# Designing a minibinder for a DUF4160 protein

The target is a DUF4160 domain-containing protein from Spirochaetales, and the sequence used here may be just one domain of it.

Target sequence: MPQIFSIGGYVIYFWSDEGEPKEPVHVHVAQGKPQKNGTKIWITKSMHCIVAHNKSKIPMHILNDIMSVIEIRAPYICSEWQKHFEGISFYC

The binder is an 89-residue helical miniprotein.

Starting sequence: MKSTLSAKQVERFIKITAKNVKNEDDAISFIAFMLTQARRMKKSKKNRKKLIKFLSSNMEFAKKLAKKYGEKAEDDFKKAKEIMKELKR

Modelled complex:
């Protein structure tokens, strides 16, 4: 399930590749559709966002408002991550 | 001080998102975006009467989405509704 939701023409998603990582929970943000260089956002234990990288160069005024939505949806995202990867850890 | 969407950009985001709501996740995200904007305006001292009126006019659509797509959206909708009532006083 690569796409979680869309807002303002941006898609928010995580890759569902099997066996990949013991990474902390994160999502990607891209304009239009999922991309290899999609902006990466860590979700913290307190349900806040930290920008891991912004390789797709989303303007910060857009990204900040998108991250506000991600924070509201973070508990659901974490639940979906835990179901899919059968485990969860947080960047901090 | 974080940069955020301008009032015109918020209106555009709402229009694009509302047109493209096709499932529960889209509906929940639309309502979550409305809540973020209501919270931002509550914290701001700027006069944003036009944006407040625009958001208010979209609250009926948000209500229909929350009712149609259920419990996940209802709490966020209630929070947004309460804030919008405060902003209109």
């Amino acid at each position: 399930m690569p796409q979680i939701f869309s807002i303002g023409g941006y898609v928010i998603y995580f890759w569902s590749d099997e066996g990949e990582p013991k990474e902390p929970v994160h999502v990607h943000v891209a304009q239009g559709k999922p991309q290899k260089n999609g902006t990466k956002i860590w979700i913290t234990k307190s349900m806040h966002c930290i920008v891991a990288h912004n390789k797709s160069k989303i303007p910060m005024h857009i990204l900040n408002d998108i991250m506000s939505v991600i924070e509201i949806r973070a508990p659901y995202i974490c639940s979906e991550w835990q179901k899919h990867f059968e485990g969860i850890s947080f960047y901090c | 001080m974080k940069s955020t969407l301008s009032a015109k950009q918020v209106e555009r985001f709402i229009k694009i998102t509302a047109k493209n709501v096709k499932n529960e996740d889209d509906a929940i995200s639309f309502i979550a975006f409305m809540l973020t904007q209501a919270r931002r305006m509550k914290k701001s001292k700027k006069n944003r009467k036009k944006l407040i009126k625009f958001l208010s006019s979209n609250m009926e659509f948000a209500k229909k989405l929350a009712k149609k797509y259920g419990e996940k959206a209802e709490d966020d909708f209630k929070k947004a509704k309460e804030i919008m009532k405060e902003l209109k006083r």

The site has two parts: a strand and loop running from the target's I4 to Y10, and a helical surface from M60 to Y76, where the polar D65 and R73 flank the hydrophobic V69 and I72. All structures and binding effects here are inferred by computation, not observed.

## The target's strand and loop

The first mutant is F30H, and predicted binding falls sharply. The binder's F30, in its second helix, only grazes the target's I7, as does histidine. Contacts don't explain the loss, though the phenylalanine may support the binder's own fold.

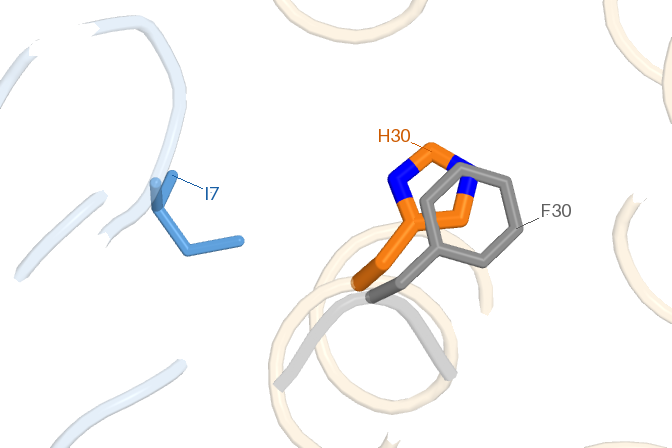
F30H beside the target's I7, with the old side chain gray, the new one orange and target residues blue. Dashes in these pictures mark polar contacts in a single prediction; only those that persist from model to model count as bonds in the text.

The modeled complex suggests that T17N, in the first helix, greatly loosens binding. Both residues pack on the target's I7 and hydrogen bond to the backbone of G8, and the binder's D25 even gains contact with the target's I4. The cause is unclear, but threonine's methyl group may suit I7 better than a polar amide does.

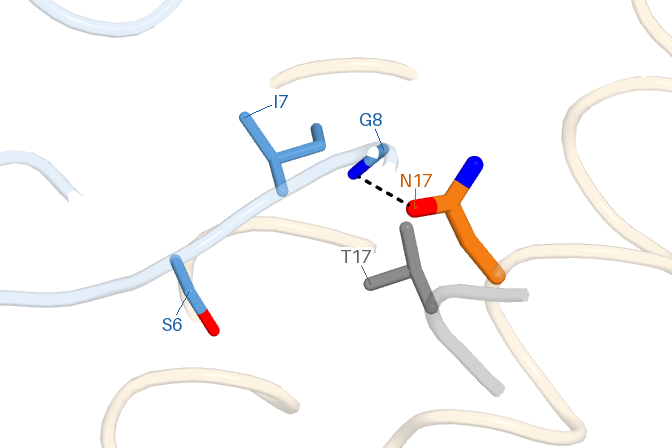
T17N with the target's S6, I7 and G8.

With D25M+R40F, the starting design is predicted to remain much the better binder. These second-helix residues trade salt bridges for nonpolar contact: M25 packs on the target's I4, F5, R73 and Y76 instead of pairing with R73, while F40 barely reaches D65, the arginine's former partner. The binder's N-terminal contacts also shift. Leaving both target charges without these partners probably costs more than the packing returns.

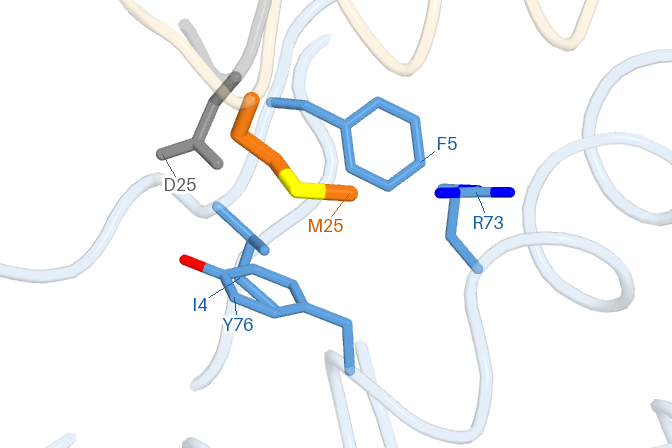
D25M with the target's I4, F5, R73 and Y76.

Following F13L, predicted binding is greatly reduced. From the first helix, F13 lies against the target's I7, G8 and Y10, and with leucine the binder has no reliable placement. A broad, flat ring probably covers this glycine-containing loop better than a smaller, branched side chain.

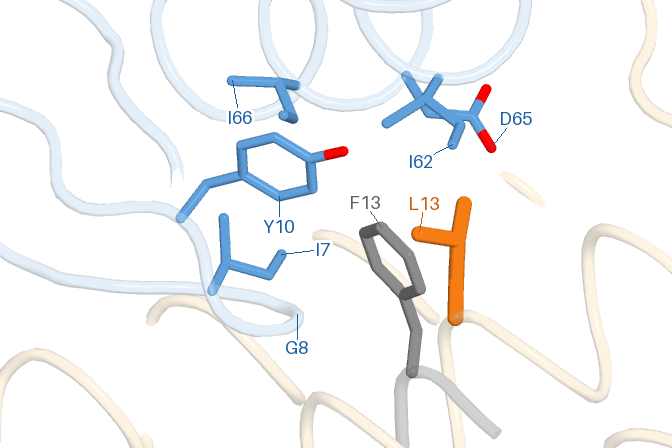
F13L with the target's I7, G8, Y10, I62, D65 and I66.

## Where strand meets helix

Modeling suggests that I28A+S29F makes binding far weaker, and it yields no trustworthy complex. In the starting design, the binder's I28 packs on the target's R73, while S29 touches F5 and hydrogen bonds to R73. Alanine may leave a gap, or phenylalanine may crowd a tight spot.

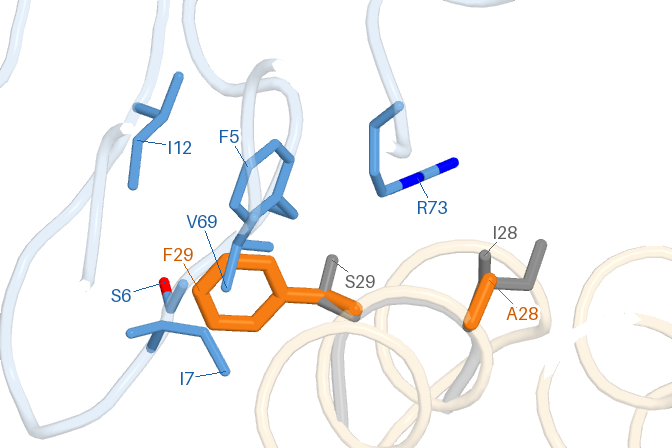
I28A+S29F laid onto the earlier design's pose, with the target's F5, S6, I7, I12, V69 and R73.

Against D25G+F33Y, the starting design is expected to stay far ahead. Glycine replaces the salt bridge to the target's R73 with a backbone hydrogen bond. Y33 keeps phenylalanine's packing on the target's I7 and V69 and adds a hydrogen bond to D65, but the binder's L35 loses I72 and T36 loses V69. The hydroxyl may nudge the second helix aside, or glycine may loosen it.

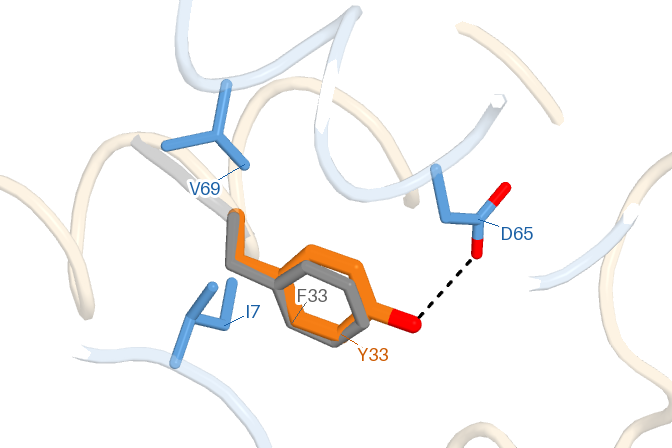
F33Y with the target's I7, D65 and V69.

After I16T+F33M, computed binding drops steeply. The binder's T16 still touches the target's G8, but M33 reaches only I7, no longer spanning across to V69. The binder's T36 also lets go of V69, although F13 gains the target's I66. Poorer cover of V69 is a plausible cause, with I16T's share unknown.

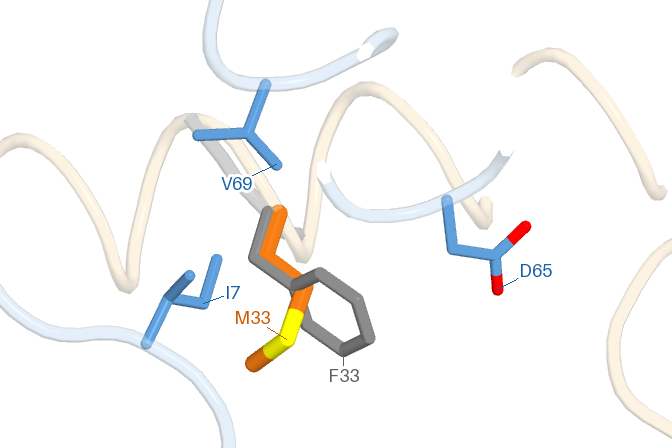
F33M with the target's I7, D65 and V69.

## Along the target's helix

The model suggests that S3G+T4K, in the binder's N-terminal loop, loosens binding. Lysine turns a glancing contact into a salt bridge with the target's D65, while glycine keeps the backbone hydrogen bond to N64 but loses the packing on H61. Since the binder's R40 already pairs with D65, another positive charge may add little.

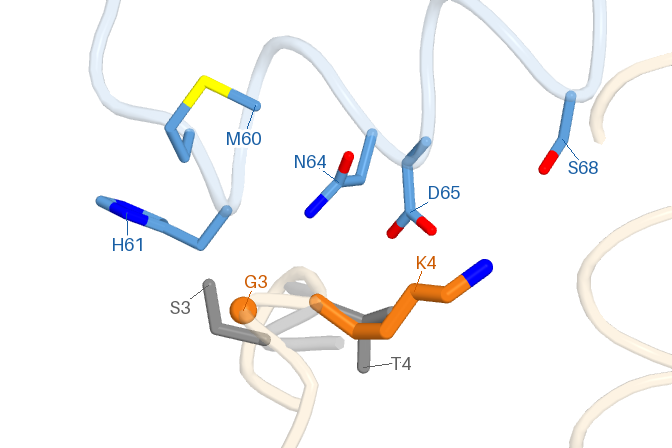
S3G+T4K with the target's M60, H61, N64, D65 and S68.

With D76I, the starting design is predicted to be outperformed. This position, in the binder's fourth helix, only brushes the target's I72 before and after, so no new contact accounts for the gain. Removing a charge near a hydrophobic patch may help. D76I is carried forward.

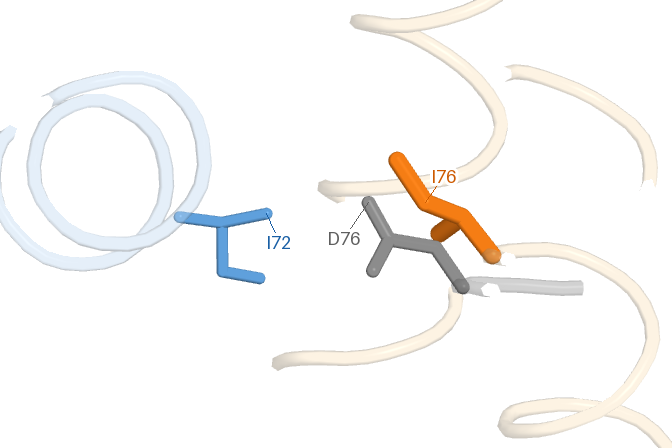
D76I beside the target's I72.

Following I28A+F33G, predicted binding is far below that of the best design so far, and no dependable pose emerges. The changes strip away the side chains that packed on the target's R73 and on its I7 and V69. Lost hydrophobic cover is a likely cause, and glycine may also destabilize the helix.

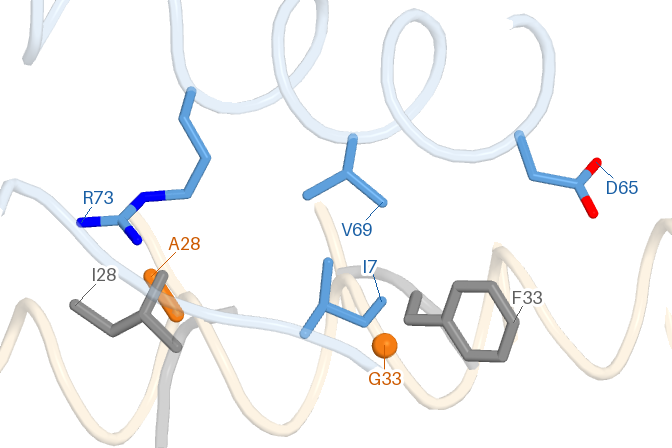
I28A+F33G with the target's I7, D65, V69 and R73.

The modeled complex indicates that Q37K weakens binding substantially. The second helix's hydrogen bond to the target's D65 becomes a salt bridge, but a backbone hydrogen bond between the binder's L5 and the target's H61 disappears. With the binder's R40 one turn away, a neutral partner for D65 may fit better than another cation.

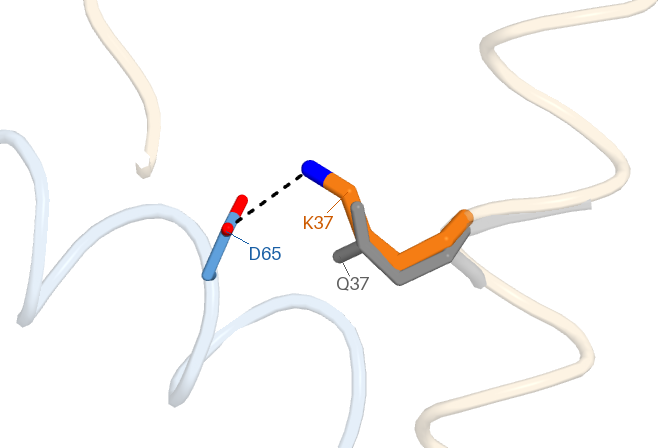
Q37K beside the target's D65.

If D25Q+S29A goes in, the best design so far is expected to be surpassed. At the binder's position 25, a salt bridge to the target's R73 becomes a hydrogen bond, and packing on Y76 survives while a hydrogen bond to it goes. A29 keeps contact with the target's F5 but gives up serine's bond to R73, and the binder's D26 gains a hydrogen bond to the backbone of the target's S6. Small, helix-friendly alanine may let the helix settle against the strand, though neither change is tested alone. Both are carried forward with D76I.

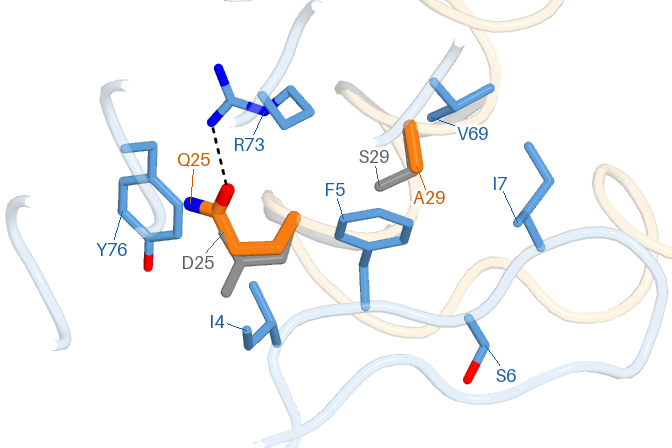
D25Q+S29A with the target's I4, F5, S6, I7, V69, R73 and Y76.

## Around the rim

With I16R+Q37H, predicted binding is reduced. The binder's R16 extends its contact from the target's G8 to G9, H37 keeps a hydrogen bond to D65, and D26 gains packing on the target's S6. These contacts offer no clear reason for the decline, and either change could be responsible.

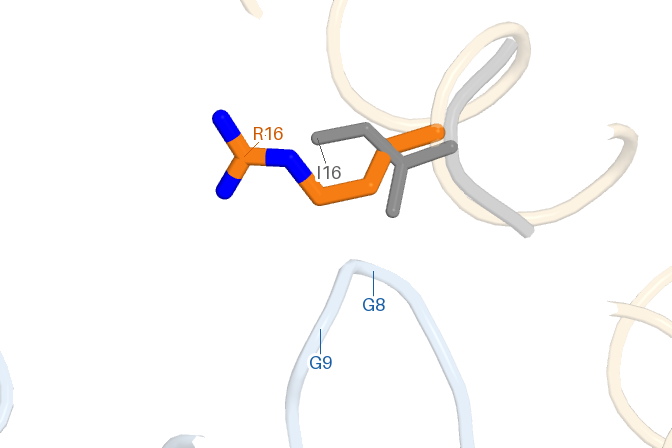
I16R with the target's G8 and G9.

Modeling points to much looser binding for L5F+Q37R. The binder's new phenylalanine keeps the target's H61 and I62 but loses D65, which now forms a salt bridge with R37 and touches the binder's F33. The binder's K2 and S3 both release the target's N64. The bulkier ring may displace the loop, or arginine may bring the same charge crowding suspected for Q37K.

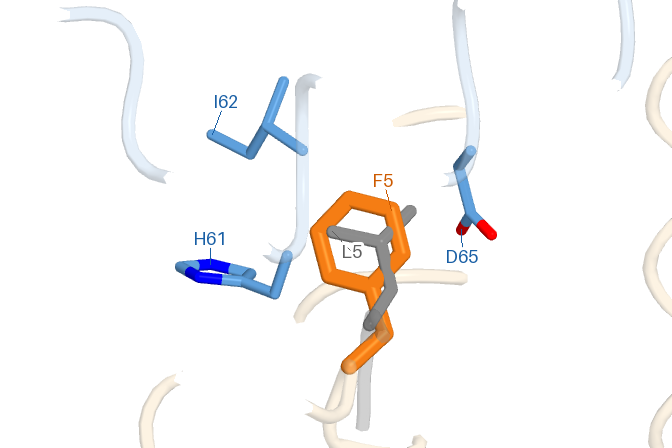
L5F with the target's H61, I62 and D65.

With T36V, the best design so far is predicted to be roughly matched. Valine has nearly threonine's shape and packs on the same target residues, S68 and V69, so the hydroxyl seems dispensable. The design keeps T36.

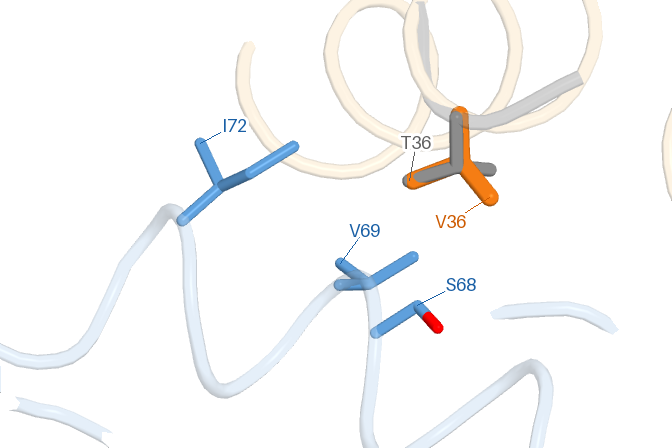
T36V with the target's S68, V69 and I72.

Following S3A, computed binding is essentially unaltered. Alanine preserves both the packing on the target's H61 and the backbone hydrogen bond to N64, neither of which appears to need a hydroxyl. The design keeps S3.

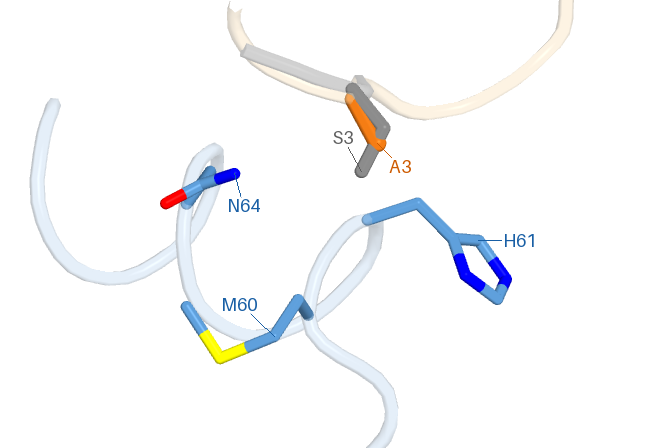
S3A with the target's M60, H61 and N64.

The model suggests that D26T loosens binding severely, leaving the binder's position uncertain. In the best design so far, D26 hydrogen bonds to the backbone of the target's S6. Threonine may be unable to reproduce that bond, and it removes a negative charge that could stabilize the start of the second helix.

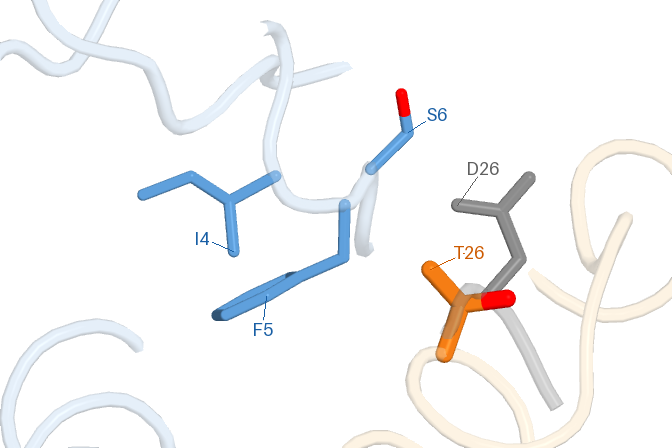
D26T laid onto the earlier design's pose, with the target's I4, F5 and S6.

## The whole interface

The best design overall carries D25Q+S29A+D76I. It is predicted to bind better than the starting design, with a confidently modeled interface.

Final sequence: MKSTLSAKQVERFIKITAKNVKNEQDAIAFIAFMLTQARRMKKSKKNRKKLIKFLSSNMEFAKKLAKKYGEKAEDIFKKAKEIMKELKR

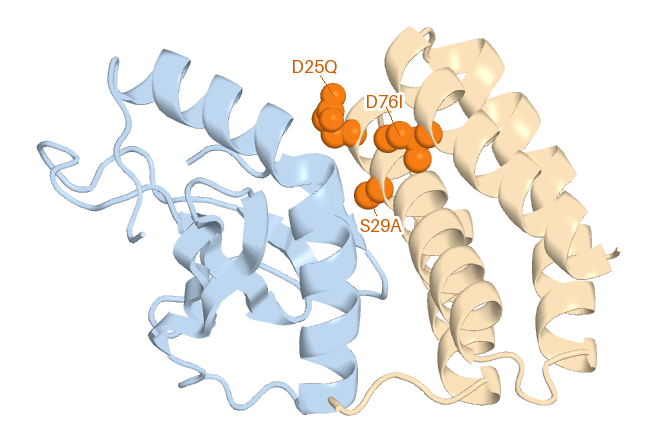
The final complex, with the target pale blue, the binder pale orange and side chains that differ from the start as orange spheres.

The predictions favor a hydrophobic center, with the binder's F13 over the target's I7, G8 and Y10, and F33 spanning I7 and V69. The binder's I28, A32 and L35 extend that cover to the target's R73 and I72. Phenylalanine is also preferred at binder position 30, and isoleucine over aspartate at 76, despite little direct contact. Support for I28 and F33 comes only from paired changes.

Around that center, the models favor specific polar partners: the binder's T17 and D26 for the target's backbone at G8 and S6, and neutral Q37 alongside R40 for D65. Facing the target's R73 and F5, they prefer glutamine at binder position 25 together with a small alanine at 29. Position 36 accepts threonine or valine, and position 3 serine or alanine.

They argue against shrinking the central aromatic residues, introducing glycine at contact positions, or adding positive charge around the target's D65. Every mutant that adds a salt bridge there is predicted to bind worse.